The starting design is a 67-residue minibinder that lays its strands against a largely helical patch of S-adenosylmethionine decarboxylase proenzyme from Clostridia. Every complex described here is a computed model, and every binding outcome is a prediction drawn from such models, not a measurement.

Target sequence: MSNSLGRHVLAEIYGCSFEILNNREEVEAIMVNAALEAGAEVREVVFHKFSPQGVSGVVVISESHLAIHTWPELGYAAVDVFTCGDQVNPWDACNYLTEQFKAGHMTATEMKRGLVEDPKEAVNL

Starting binder sequence: MILIAKYKGKEIKFFVSGKPMAMFDPEEGKYSRAKSIIDEEKLEKMSDDEVVEYLESKGFEIIYRVR

Co-folded model of the target and the binder:
Amino acid sequence: MSNSLGRHVLAEIYGCSFEILNNREEVEAIMVNAALEAGAEVREVVFHKFSPQGVSGVVVISESHLAIHTWPELGYAAVDVFTCGDQVNPWDACNYLTEQFKAGHMTATEMKRGLVEDPKEAVNL
Amino acid sequence: MILIAKYKGKEIKFFVSGKPMAMFDPEEGKYSRAKSIIDEEKLEKMSDDEVVEYLESKGFEIIYRVR
């Protein structure tokens, strides 16, 4: 197993429904449910609708977050899913989002985060 | 769909987007799956109107359906 603190999936979601991506309440509901699909515990939710279109938001989970910004005019959403712990699967969130946004396809990259050295040195400062 | 409902003096928020259905209960201060309220397999087949009717049958008073 990697000695990283977390998994960070950066997803490009294409061919999404304009009406869904431009609706703050729909995006919020989908993102909250995506976090629960991943096995995460949702703490707080903040979403904002832009003029003339677009939604940005964050779902705070116990050990990181999900975030999104939508370009409804392009049918595109940029998503990041940052999770910690073995019981949370960020790819389950990404798959749920792809389905619920009515997307045509998705591409994504997973990065390991928190590649830190021995914390004993940090404490002895 | 986000539904705002009254139940036993509380304002409950439901997050409906296929499955699972999530809810926020302010007394618990938590977001959770609404499994105790609805069968997730049936939820896949319900329209938005059917979900509202089902929640009303469980004693929730639907106040507002956010669009």

At the center, binder Phe15 and Ser17 rest on the target helix that carries Ala29 and Asn33, while binder Pro20 meets target Tyr96. Binder Ile2 and Val66 lie by target Glu25 on one side. On the other, binder Arg33 touches target Leu36, and binder Tyr31 reaches target Val42 and Val45.

Binder Gly18 sits in a loop and only grazes target Gln100. What does the replacement G18Y do?

It is predicted to impair binding, so the starting design remains the current lead. The candidate cannot be placed with confidence, but a plausible reading is that the loop has little room for a ring.

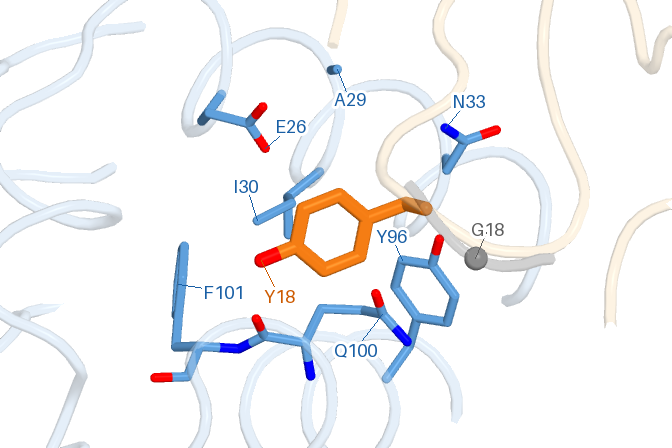
G18Y laid onto the earlier pose, with the old residue gray, the new side chain orange, and target residues, including Tyr96 and Gln100, blue. Dashes in these pictures mark polar contacts in a single prediction; the text counts only contacts that most of the models share.

How does V66A fare, trimming a binder loop residue that leans on target Glu25?

Predicted binding is essentially unchanged, and valine stays. Although the alanine's position is uncertain, the result suggests that valine's extra methyl groups contribute little.

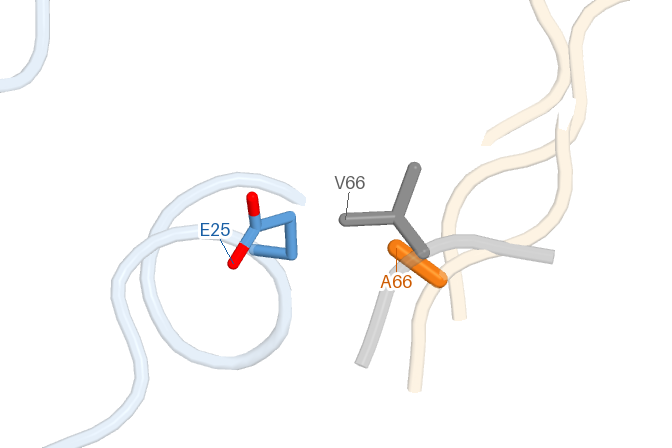
V66A beside target Glu25.

Binder Ser17, in the second strand, touches target Ala29 and Ile30 and hydrogen-bonds to Asn33 and Tyr96. What follows from S17Y?

This candidate is inferior by the score and is set aside. No reliable pose emerges; tyrosine keeps a hydroxyl but may be too bulky so close to the target's helices.

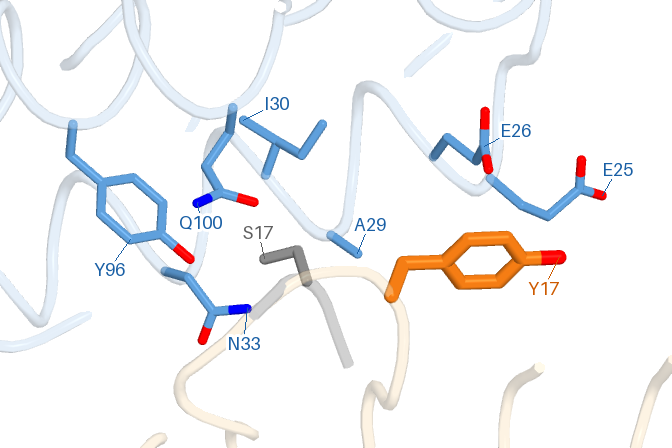
S17Y with target Ala29, Ile30, Asn33 and Tyr96.

What if V66S puts a small polar side chain where the binder's valine meets target Glu25?

Predicted binding is improved, and this becomes the current lead. Ser66 still touches Glu25, binder Tyr64 now contacts and hydrogen-bonds to that glutamate, and binder Lys13 gains a salt bridge to target Glu28. Since alanine makes no real difference, polarity near this acidic patch probably matters more than smaller size.

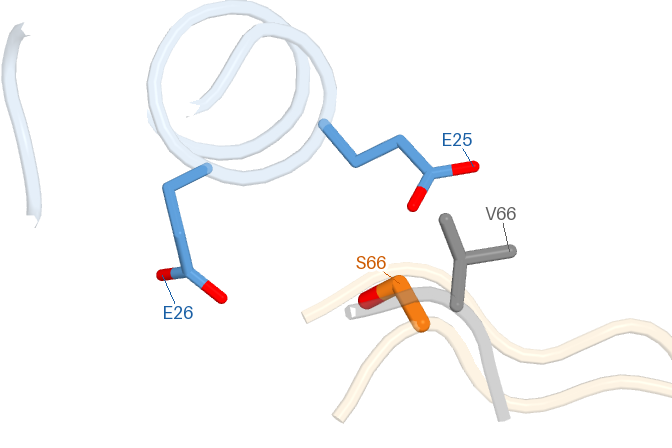
V66S near target Glu25 and Glu26.

With Ser66 in place, the backbone of binder Gly18 hydrogen-bonds to target Gln100. How does G18Y do in this setting?

Predicted binding is sharply reduced, and glycine is retained. The model offers no dependable arrangement, though tyrosine could distort the loop that supplies this bond.

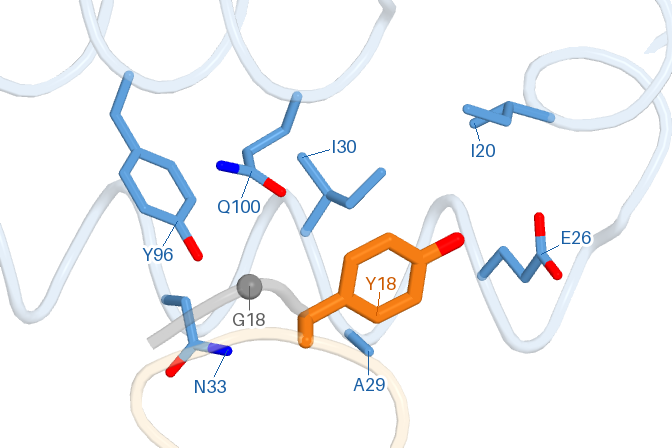
G18Y with target Ile30, Tyr96 and Gln100.

In the binder's first strand, Ile2 lies against target Glu25 and Glu28. What is the effect of I2N?

The replacement is predicted to be harmful and is dropped. Its contacts are uncertain. Glutamate has a hydrocarbon stem beneath its charge, which isoleucine may cover better than polar asparagine can.

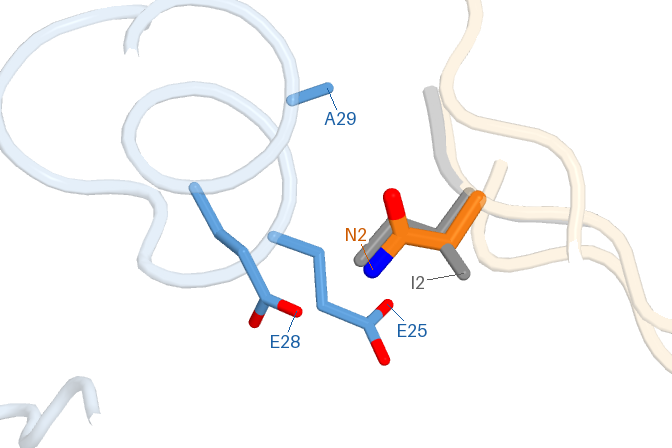
I2N facing target Glu25, Glu28 and Ala29.

Binder Arg33, in the fourth strand, now hydrogen-bonds to target Asn33, rests on Leu36 and forms a salt bridge with Glu37. Where does R33V rank?

It is far inferior by the score, so arginine stays. The pose is unresolved, but valine can form neither polar side-chain interaction, which likely accounts for the loss.

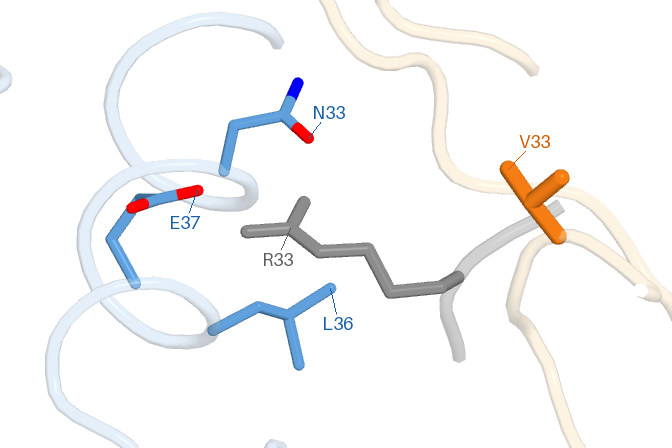
R33V laid onto the earlier pose, by target Asn33, Leu36 and Glu37.

Phe15, in the binder's second strand, covers target Glu28, Ala29 and Val32 and makes a backbone hydrogen bond to Asn33. What happens with F15Q?

It is predicted to impair binding severely and is not kept. With no trustworthy pose, the inference is chemical: a flexible amide is a poor substitute for a broad nonpolar ring over alanine and valine.

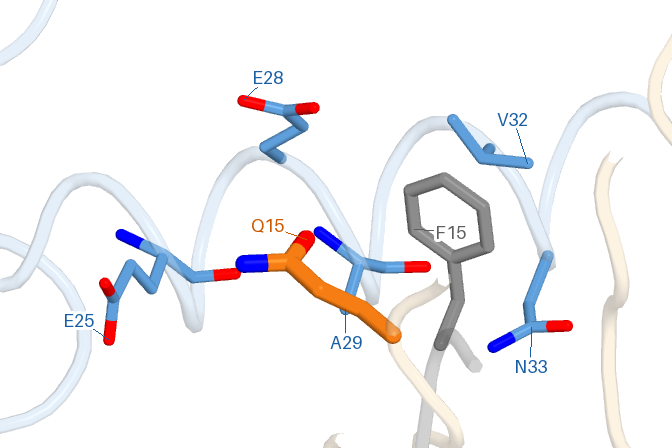
F15Q with target Glu28, Ala29, Val32 and Asn33.

G18A adds a methyl group to the binder glycine whose backbone bonds to target Gln100. How does it compare with the current lead?

Predicted binding is greatly reduced, and the candidate, whose placement is uncertain, is discarded. Both small and large side chains fare badly here, so the loop may need a backbone shape that only glycine adopts easily.

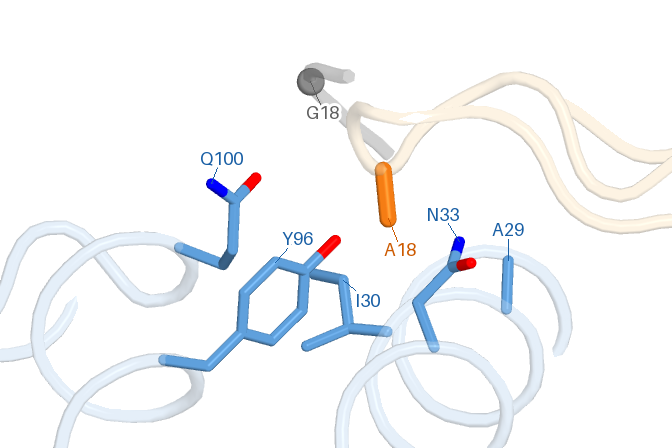
G18A near target Tyr96 and Gln100.

Binder Tyr31 extends from the fourth strand onto target Val42 and Val45. What comes of Y31L?

The replacement is predicted to be very harmful, and tyrosine remains. Leucine cannot be positioned reliably. Though nonpolar, it may lack the reach and flat face needed to span both valines.

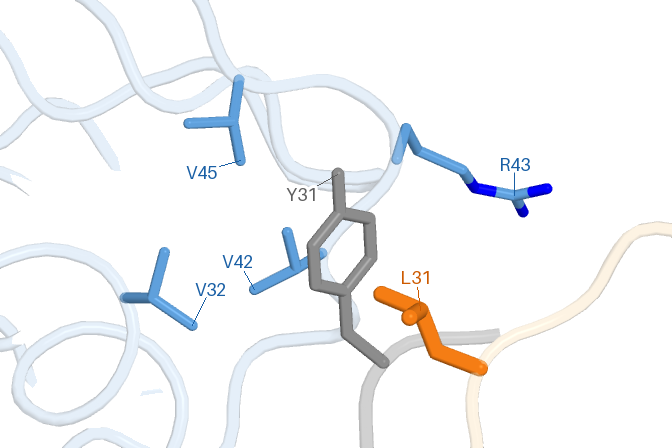
Y31L laid onto the earlier pose, with target Val42, Arg43 and Val45.

What does R33P do at the binder strand position that engages target Asn33, Leu36 and Glu37?

It is predicted to impair binding greatly and goes no further. The model settles on no clear pose. Proline removes the charge and also a backbone hydrogen-bond donor, so it may disturb the strand itself.

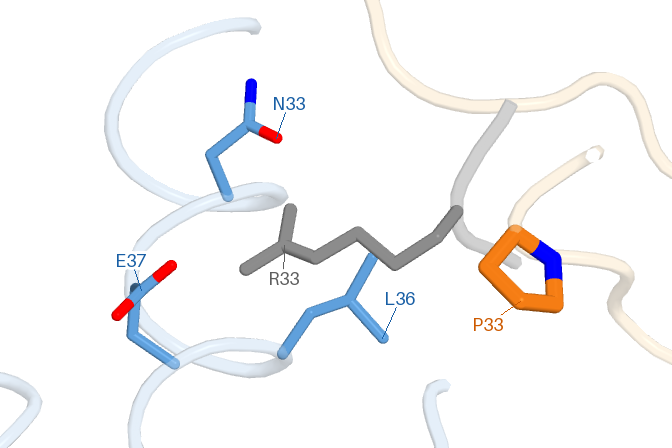
R33P laid onto the earlier pose, near target Asn33, Leu36 and Glu37.

In the current lead, binder Ser17 touches target Ala29 and Ile30 and hydrogen-bonds to Tyr96 and Gln100. How does S17H turn out?

Predicted binding is reduced, so histidine is not adopted. It hydrogen-bonds to target Glu26 and Gln100, touches Ile30 and Gln100, and keeps the backbone bond to Tyr96. However, the Ala29 contact and the side-chain bond to Tyr96 disappear, as does the bridge from binder Lys13 to target Glu28. As with tyrosine, bulk may be the problem.

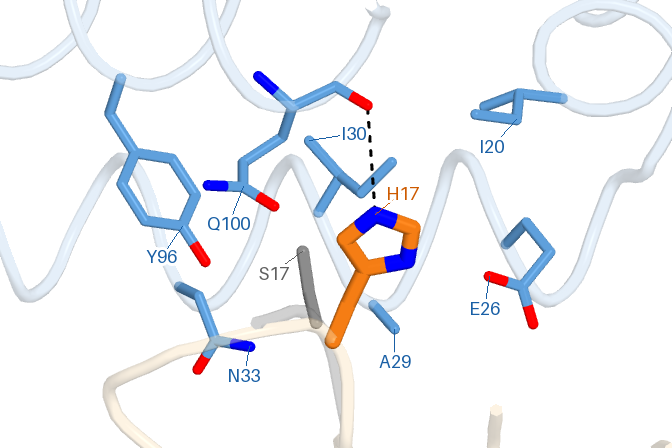
S17H among target Glu26, Ile30, Tyr96 and Gln100.

R33F puts an aromatic ring in place of the binder arginine that lies on target Leu36 and bonds to Asn33 and Glu37. What is the result?

Predicted binding is steeply reduced, and the current lead keeps its arginine. The ring's placement is uncertain. It might cover Leu36, but it cannot form a salt bridge with Glu37, which suggests that size alone is not enough here.

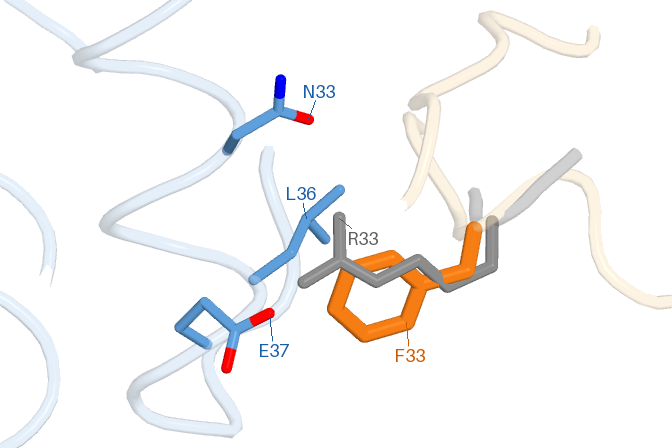
R33F with target Asn33, Leu36 and Glu37.

Met21, in the binder's third strand, only brushes target Asn33. What is expected of M21K?

This candidate is inferior by the score, and methionine stays. Lysine has equally little contact with Asn33. Elsewhere, binder Tyr31 gains contact with target Arg43, while binder Lys13 loses its bridge to target Glu28. These shifts do not clearly explain the result.

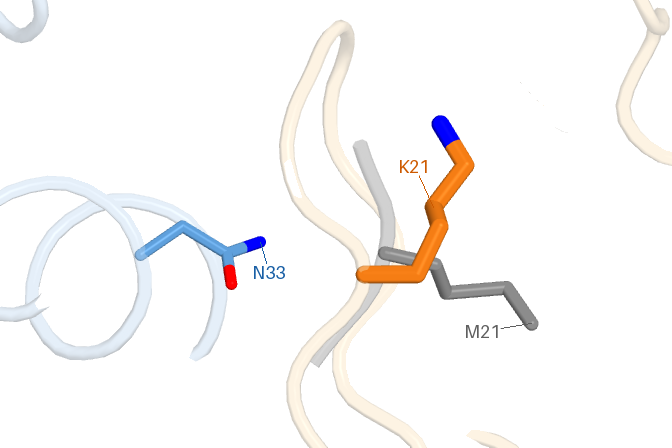
M21K beside target Asn33.

S17A removes the hydroxyl through which binder Ser17 bonds to target Tyr96 and Gln100. Which way, if any, does the prediction move?

The replacement is predicted to improve binding and joins Ser66 in the current lead. Alanine keeps the contacts with target Ala29 and Ile30 and the backbone bond to Tyr96, although binder Lys13 loses its salt bridge. A small nonpolar group apparently suits this spot, perhaps because serine's bonds do not repay the cost of burying a hydroxyl.

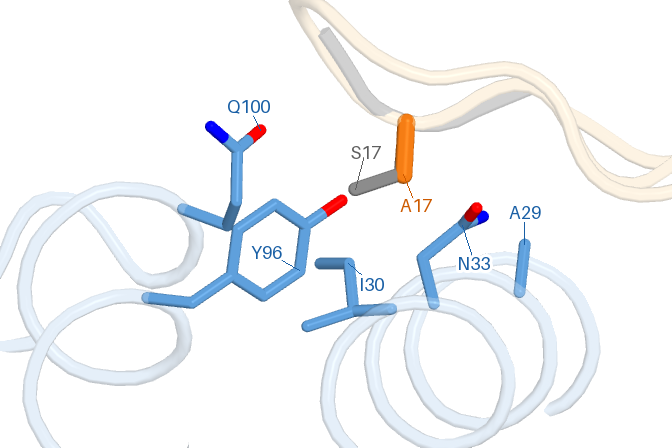
S17A with target Ala29, Ile30, Tyr96 and Gln100.

Binder Pro20, in the third strand, rests against target Asn33 and Tyr96. How does P20R fare?

Predicted binding is greatly improved, and the replacement is carried into the current lead. Arginine keeps both contacts and adds a salt bridge to target Glu37. Meanwhile, binder Ala17 loses touch with target Ala29, and binder Ala22 loses its backbone hydrogen bond to target Asn33. The new charge pair probably outweighs these losses, and removing a proline from a strand may also help.

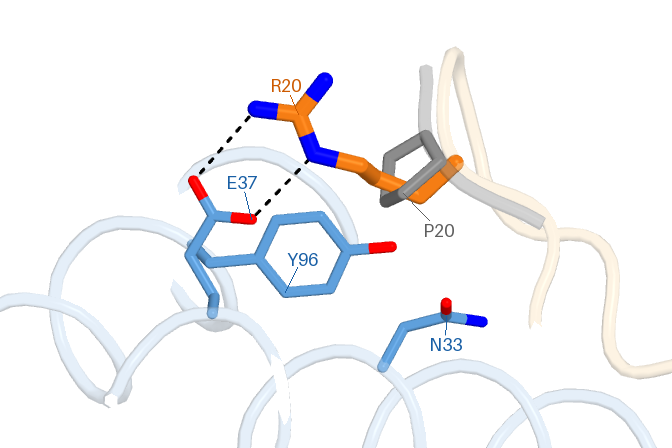
P20R with target Asn33, Glu37 and Tyr96.

Binder Arg33 now shares target Glu37 with binder Arg20, while still bonding to target Asn33 and touching Leu36. What does R33L do?

It is predicted to be harmful, so arginine is retained. Leucine keeps the Leu36 contact, and binder Ala22 regains its backbone bond to target Asn33, but the arginine's hydrogen bond and salt bridge are gone, which likely explains the decline. The penalty is milder than for the other replacements here, perhaps because leucine fits better or because Arg20 still engages Glu37.

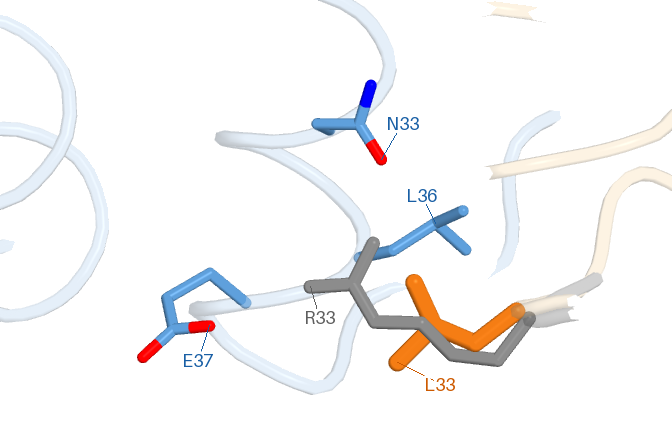
R33L by target Asn33, Leu36 and Glu37.

The best design overall carries V66S, S17A and P20R. It is far superior to the start by the score, and its interface is modeled with confidence.

Final binder sequence: MILIAKYKGKEIKFFVAGKRMAMFDPEEGKYSRAKSIIDEEKLEKMSDDEVVEYLESKGFEIIYRSR

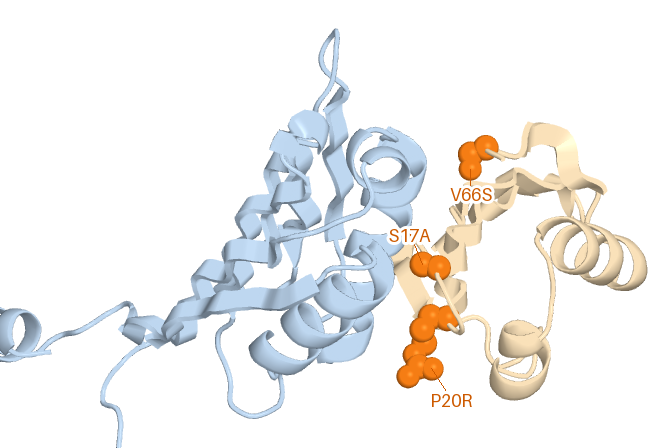
The whole final complex, with the target pale blue, the binder pale orange, and the side chains from S17A, P20R and V66S as orange spheres.

Against this target, the predictions favor a nonpolar center flanked by polar partners for the glutamates. Binder Phe15 supplies a ring over target Ala29 and Val32, binder Tyr31 another over target Val42 and Val45, and binder Ile2 a nonpolar surface against target Glu25 and Glu28. Near target Ile30, Tyr96 and Gln100, small residues do best: alanine at binder position 17 and glycine at 18, both hydrogen-bonding through the backbone. Arginines at binder positions 20 and 33 pair with target Glu37, while serine is preferred at binder position 66, beside target Glu25.

The predictions argue against bulk at binder position 17, adding a side chain at 18, giving up the rings at 15 and 31, or trading Arg33 for a nonpolar residue. They also disfavor asparagine at 2 and lysine at 21, which suggests that added polarity or charge is useful only where the target offers it a suitable partner.